Engineer: The target is a glutaredoxin family protein from Eubacteriales: MKDITVYTSTTCSFCHMVKDYLDSKGLKYTEKNIAEDKEARMEMMKMGFTGVPVVIIGDEKILGYDKAKIDAALED
The starting minibinder is: SKFSDDELFDIFQEATDEMQANGMEKMSIAEVKRILRRIYRKGGMSRRDVEEILSKVDPNLSAQEFHQAFVREVMKYNQ

A model of the two together, with the target as the first chain:
């Protein structure tokens, strides 16, 4: 089972869509809220990402609510 | 620096939101540039500076990669 981490912020509508999608698949994930956690924000920016949501599945890093990429990363 | 970290992140997030709303995988680089021009100029960058940074980024990248590279150049500009 792959580890899943989701970077979010408090007022992020696309982040809610990602969480709803993962929940619908019965998947567990670690949430890091960059509005409340500046270390998490720095982690995200060091990876080169420009905003939330960022979904990390194993070694795959996905910007945004991208079901096709999420599904592909889960199938690996 | 011209922008605080919080100001830069807000600008970056606004551009990311617009690209997500337009379907990032469907976007041409011309469409990405149009969004970046609008958002970053609204955020306080001059037309000249935005165009200079756009010229440094490889136009053969995907929309997401193009924006990521653009942000790296903006961070250098802000130093």
């Amino acid at each position: 089972m792959k580890d899943i981490t989701v970077y979010t912020s408090t007022t992020c509508s696309f982040c809610h869509m990602v969480k709803d999608y993962l929940d619908s698949k019965g998947l567990k994930y670690t949430e890091k809220n960059i509005a409340e956690d500046k270390e998490a924000r720095m982690e995200m920016m060091k990876m080169g990402f420009t905003g939330v949501p960022v979904v990390i599945i194993g070694d795959e890093k996905i910007l945004g609510y991208d079901k096709a990429k999420i599904d592909a990363a889960l199938e690996d | 620096s011209k922008f605080s970290d919080d100001e830069l992140f807000d600008i970056f997030q606004e551009a990311t939101d617009e690209m997500q709303a337009n379907g990032m995988e469907k976007m041409s680089i011309a469409e990405v540039k149009r969004i970046l021009r609008r958002i970053y100029r609204k955020g306080g960058m001059s037309r000249r500076d935005v165009e200079e940074i756009l010229s440094k980024v490889d136009p053969n990248l995907s929309a997401q990669e193009f924006h990521q590279a653009f942000v790296r150049e903006v961070m250098k500009y802000n130093q």
How does it sit?

Analyst: Every structure and outcome here is computed, not measured. Binder helix 1 lays Phe9 and Phe12 against the target's Met45, while its Asp6 pairs with target Arg41. Further along, the binder's Gln13, Thr16 and Gln20 hydrogen-bond to the target. Helix 4 adds His67 and Val71 against target Thr50, and Met75 against target Met45.

Engineer: Does the variant with arginine in place of Glu25 and phenylalanine in place of Val71 enhance binding?

Analyst: No, it reduces predicted binding, and no reliable pose emerges. Glu25, in a binder loop, forms a salt bridge with target Lys69, which arginine would repel. Phenylalanine may also crowd target Thr50, where Val71 rests. Either could be responsible.

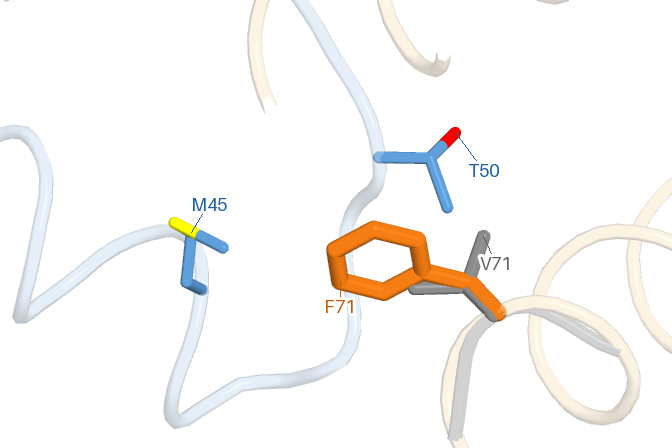
Phenylalanine in place of Val71, overlaid on the earlier pose near target Met45 and Thr50, with the old side chain gray, the new one orange and target residues blue. Here and below, any dashes link polar atoms that lie close in one sampled model; the text counts only contacts that most of the models share.

Engineer: I'm deciding whether to order alanine in place of Gln20, methionine in place of Gln68 and isoleucine in place of Met75. Better or worse than the best design so far?

Analyst: Worse; predicted binding drops, and the placement becomes uncertain. Alanine cannot keep Gln20's hydrogen bond to the backbone of target Tyr65. On helix 4, Gln68 only grazes the target, but branched isoleucine may lack Met75's reach toward target Met45.

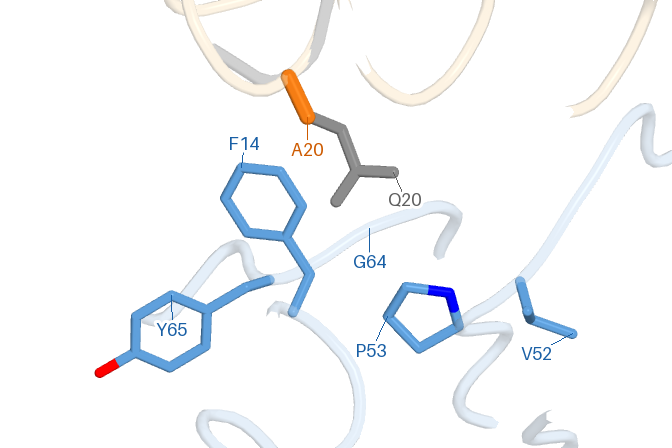
Alanine in place of Gln20, overlaid on the earlier pose near target Phe14, Gly64 and Tyr65.

Engineer: Briefly, how does valine in place of Gln13 change binding?

Analyst: It erodes predicted binding, leaving no dependable pose. Gln13 reaches from helix 1 to hydrogen-bond with the backbone of target Val52. Valine is shorter and nonpolar, so losing that bond is a plausible cause.

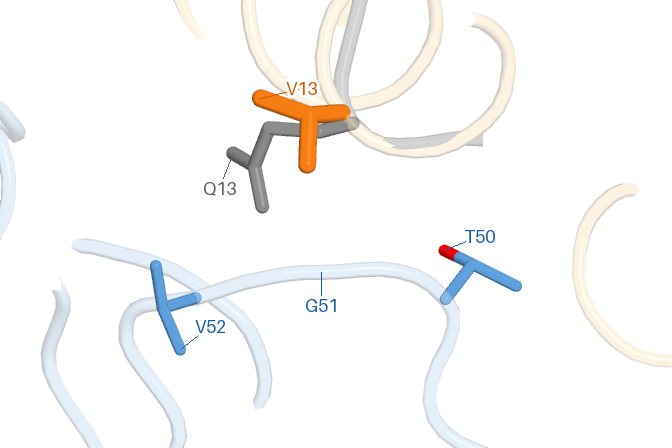
Valine in place of Gln13, overlaid on the earlier pose near target Thr50, Gly51 and Val52.

Engineer: What happens with valine in place of Gln20, aspartate in place of Met24 and histidine in place of Val71?

Analyst: Binding likely goes down, and the binder finds no convincing position. Gln20's hydrogen bonding is again removed, a charge replaces the loop methionine resting on target Leu63, and a ring replaces compact Val71. Their effects can't be separated.

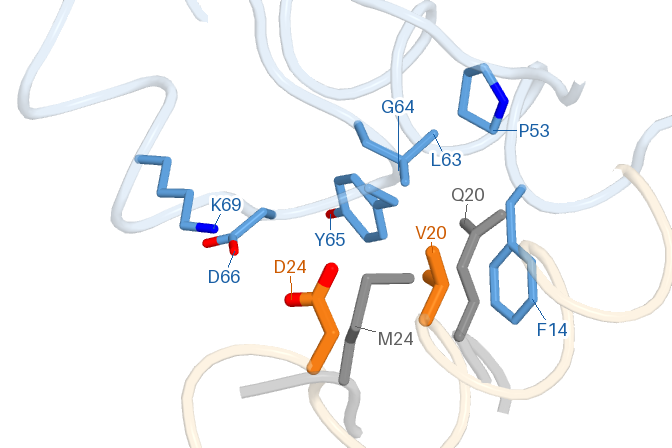
Valine in place of Gln20 and aspartate in place of Met24, with target Phe14, Leu63 and Tyr65.

Engineer: Suppose aspartate were introduced in place of Glu25. What would happen?

Analyst: Probably little change in predicted binding. The shorter acid keeps both the salt bridge with target Lys69 and the unfavorable closeness to target Asp66. The starting design stays.

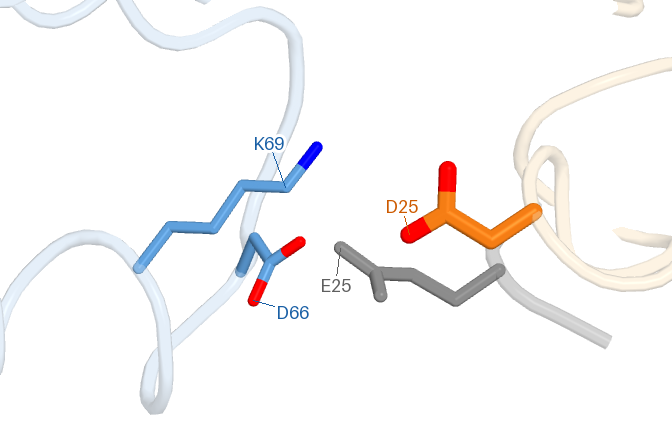
Aspartate in place of Glu25, with target Asp66 and Lys69.

Engineer: Does isoleucine in place of Val71 leave binding unchanged?

Analyst: No, predicted binding goes down, with no trustworthy pose. This substitution adds just one carbon, suggesting that helix 4 has little spare room against target Thr50.

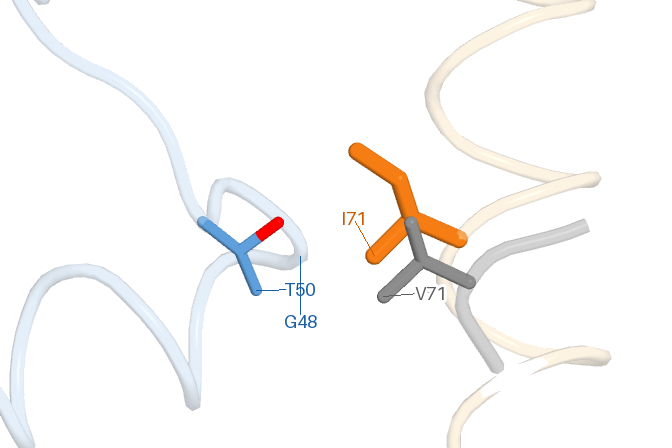
Isoleucine in place of Val71, with target Gly48 and Thr50.

Engineer: Do glutamine in place of Asp6, leucine in place of Phe9 and glutamate in place of Gln64 enhance binding?

Analyst: No, they reduce predicted binding and leave the pose unresolved. Neutral glutamine cannot keep Asp6's salt bridge with target Arg41. Leucine offers less surface than Phe9, which spreads across target Ile34, Arg41, Met44, Met45 and Gly51. Helix 4 also gains a charge where Gln64 meets target Leu63. Any of these might contribute.

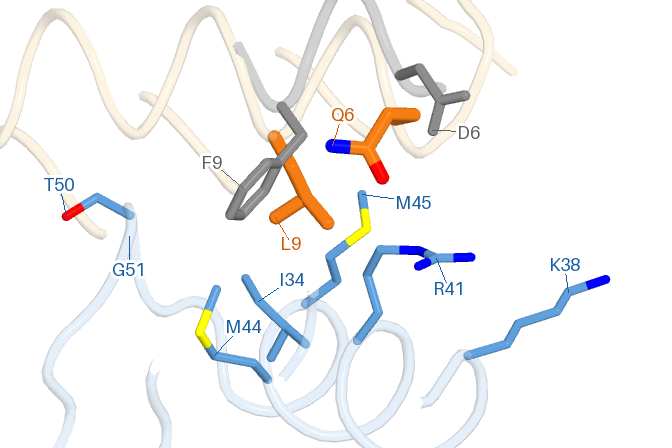
Leucine in place of Phe9 and glutamine in place of Asp6, with target Ile34, Arg41 and Met45.

Engineer: Would glutamate in place of Asp5 with glutamine in place of Phe12 bind better or worse than the best design so far?

Analyst: Better; predicted binding improves, and both carry forward. Gln12 keeps Phe12's contact with target Met45 and Thr50 and adds a hydrogen bond to Thr50's backbone. Glu5 brushes target Arg41, whereas Asp5 has no lasting contact. On helix 4, Gln68 takes over from Val71 against target Thr50. The new bond may help, but neither substitution is tested alone.

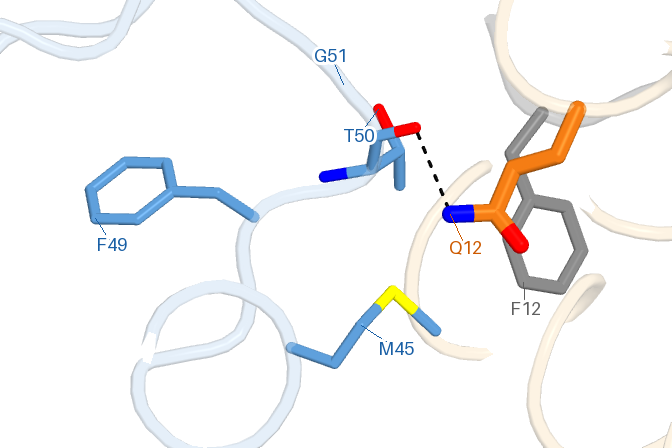
Glutamine in place of Phe12, with target Met45, Phe49 and Thr50.

Engineer: What does arginine in place of Asp17 do?

Analyst: It boosts predicted binding and is kept. On helix 1, Asp17 only skims target Phe14 and Val52, and arginine makes no persistent contact, so local contacts don't explain the gain. The binder shifts, however: its Glu5 now meets target Met42, its Gln68 target Phe49 and its Val71 target Gly48. Meanwhile Gln12 loses its backbone bond, Phe9 leaves target Met44 and Gln13 leaves target Gly51.

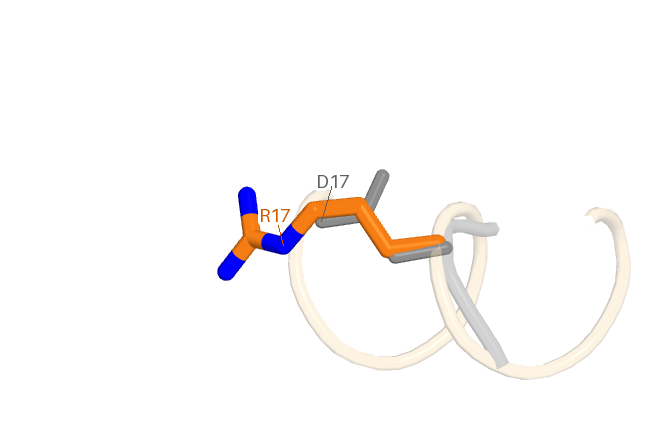
Arginine in place of Asp17, with the old binder overlaid on the new pose and no target residue close enough to draw.

Engineer: What happens with tyrosine in place of Val71 and tryptophan in place of Met75?

Analyst: Binding likely falls sharply, and no credible pose remains. Val71 now fits against target Gly48 and Thr50, and Met75 against target Met42, Met45 and Lys46. Two large rings may simply hold helix 4 off this surface.

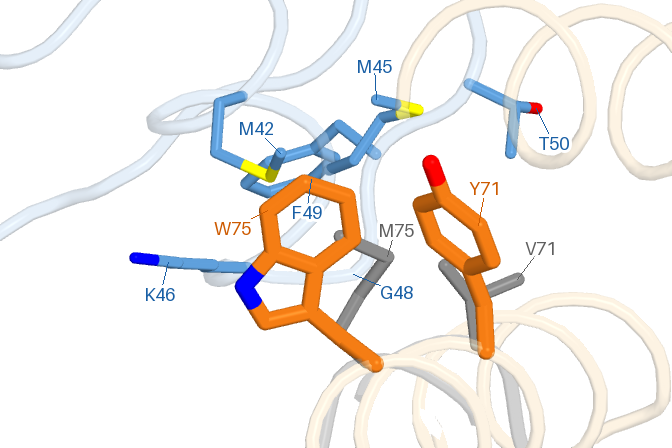
Tyrosine in place of Val71 and tryptophan in place of Met75, overlaid on the earlier pose near target Met42, Met45, Gly48 and Thr50.

Engineer: Suppose we had leucine in place of Gln12, arginine in place of Thr16 and glutamate in place of Gln64?

Analyst: Binding would likely improve, and all three join the best design so far. In the shifted pose Gln12 rests only on target Thr50, while hydrophobic leucine also reaches target Met45. Thr16 hydrogen-bonds to target Thr50; the longer arginine bonds to that residue's backbone and lies along it and Gly51. Glu64, like Gln64, scarcely meets target Leu63. Fuller packing by helix 1 is a plausible reason, though no single substitution can take the credit.

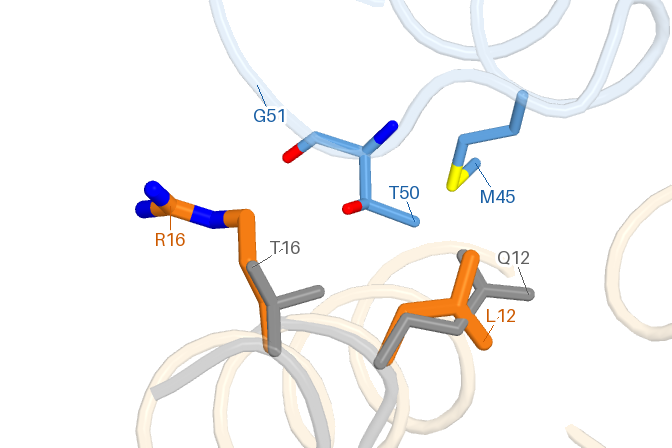
Leucine in place of Gln12 and arginine in place of Thr16, with target Met45, Thr50 and Gly51.

Engineer: Do aspartate in place of Glu5, serine in place of Gln13 and aspartate in place of Glu51 leave binding unchanged?

Analyst: No, predicted binding goes down. Asp5 still touches target Met42, and binder position 51, on helix 3, stays off the interface. The visible loss is Gln13's hydrogen bond, now made to the backbone of target Thr50, which serine seems too short to reach.

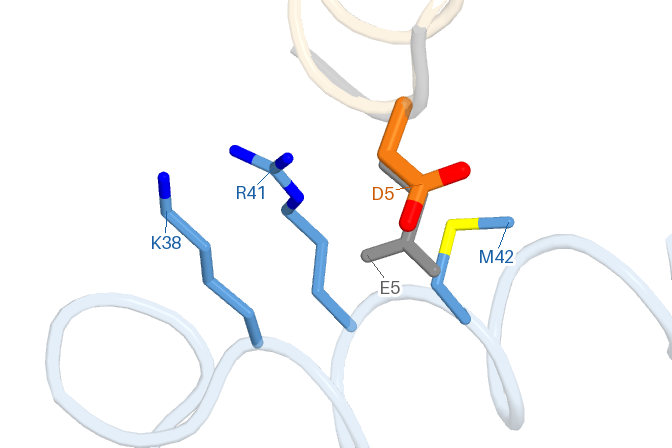
Aspartate in place of Glu5, with target Lys38, Arg41 and Met42.

Engineer: Does serine in place of Gln13 with threonine in place of Val71 enhance binding?

Analyst: No, it reduces predicted binding. Serine again loses the backbone bond. Threonine, valine's size but polar, keeps contact with target Gly48 and gives up target Thr50. Both may therefore loosen the hold on that loop.

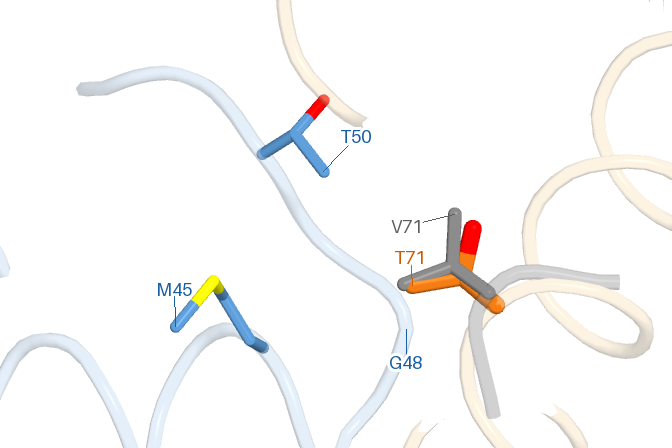
Threonine in place of Val71, with target Met45, Gly48 and Thr50.

Engineer: I'm weighing phenylalanine in place of Asp6 with glutamine in place of Arg72. Better or worse?

Analyst: Much worse; predicted binding drops steeply. Asp6 forms salt bridges with target Lys38 and Arg41, while phenylalanine finds no stable partner. On helix 4, Gln72 preserves Arg72's packing and backbone hydrogen bond with target Met47. That points to the lost acid, without isolating it.

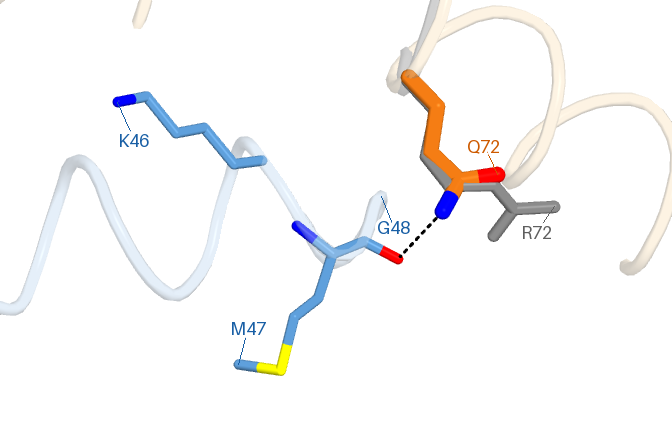
Glutamine in place of Arg72, with target Lys46, Met47 and Gly48.

Engineer: How does glutamate in place of Lys42 change binding?

Analyst: It leaves predicted binding about as is. Neither side chain at this helix 2 position engages the target, which probably explains why reversing the charge matters little. Lys42 stays.

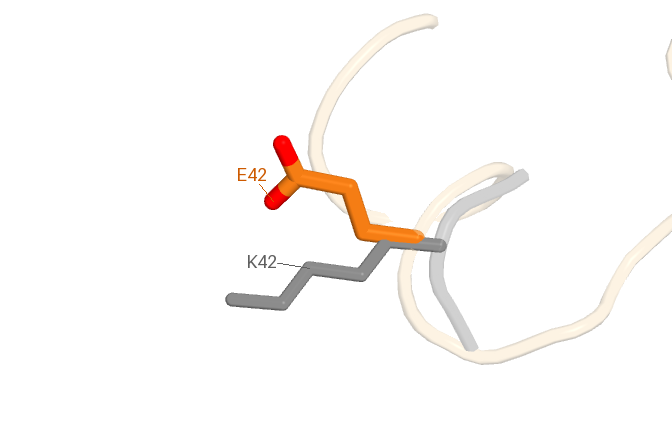
Glutamate in place of Lys42, with no target residue close enough to draw.

Engineer: What happens with glutamine in place of Met75?

Analyst: Binding likely drops a long way, with no secure pose. Glutamine has similar length, but brings a polar amide to where methionine nestles against target Met42, Met45 and Lys46. This patch appears to need hydrophobic character as well as reach.

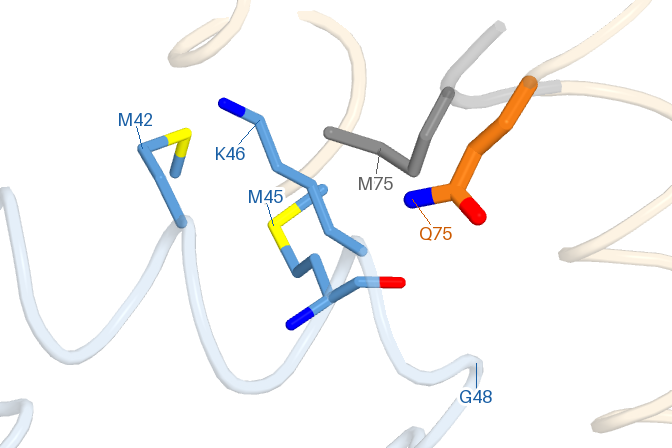
Glutamine in place of Met75, with target Met42, Met45 and Lys46.

Engineer: Which design is best overall?

Analyst: The one carrying Glu5, Leu12, Arg16, Arg17 and Glu64. Its modelled interface is confident, and its predicted binding is far better than at the start: SKFSEDELFDILQEARREMQANGMEKMSIAEVKRILRRIYRKGGMSRRDVEEILSKVDPNLSAEEFHQAFVREVMKYNQ

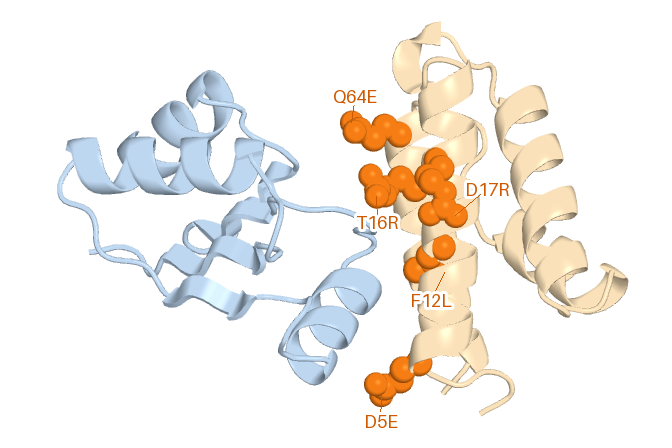
The whole final complex, with the target pale blue, the binder pale orange and side chains that differ from the start as orange spheres.

Engineer: So what does this target want from a binder?

Analyst: The predictions favor covering its methionine-rich helix and the adjoining Gly48 to Gly51 loop. Hydrophobic binder residues Phe9, Leu12 and Met75 gather around target Met45, and an acid at binder position 6 pairs with target Lys38 and Arg41. Long hydrogen-bonding side chains reach exposed backbone: the binder's Gln13 and Arg16 at target Thr50, and its Arg72 at target Met47. Compact, nonpolar Val71 suits the loop, and Arg17 is favored despite lacking steady contact.

The predictions argue against enlarging binder position 71 or making position 75 polar. Less directly, they also discourage shortening Gln13, removing Asp6's charge or making position 71 polar.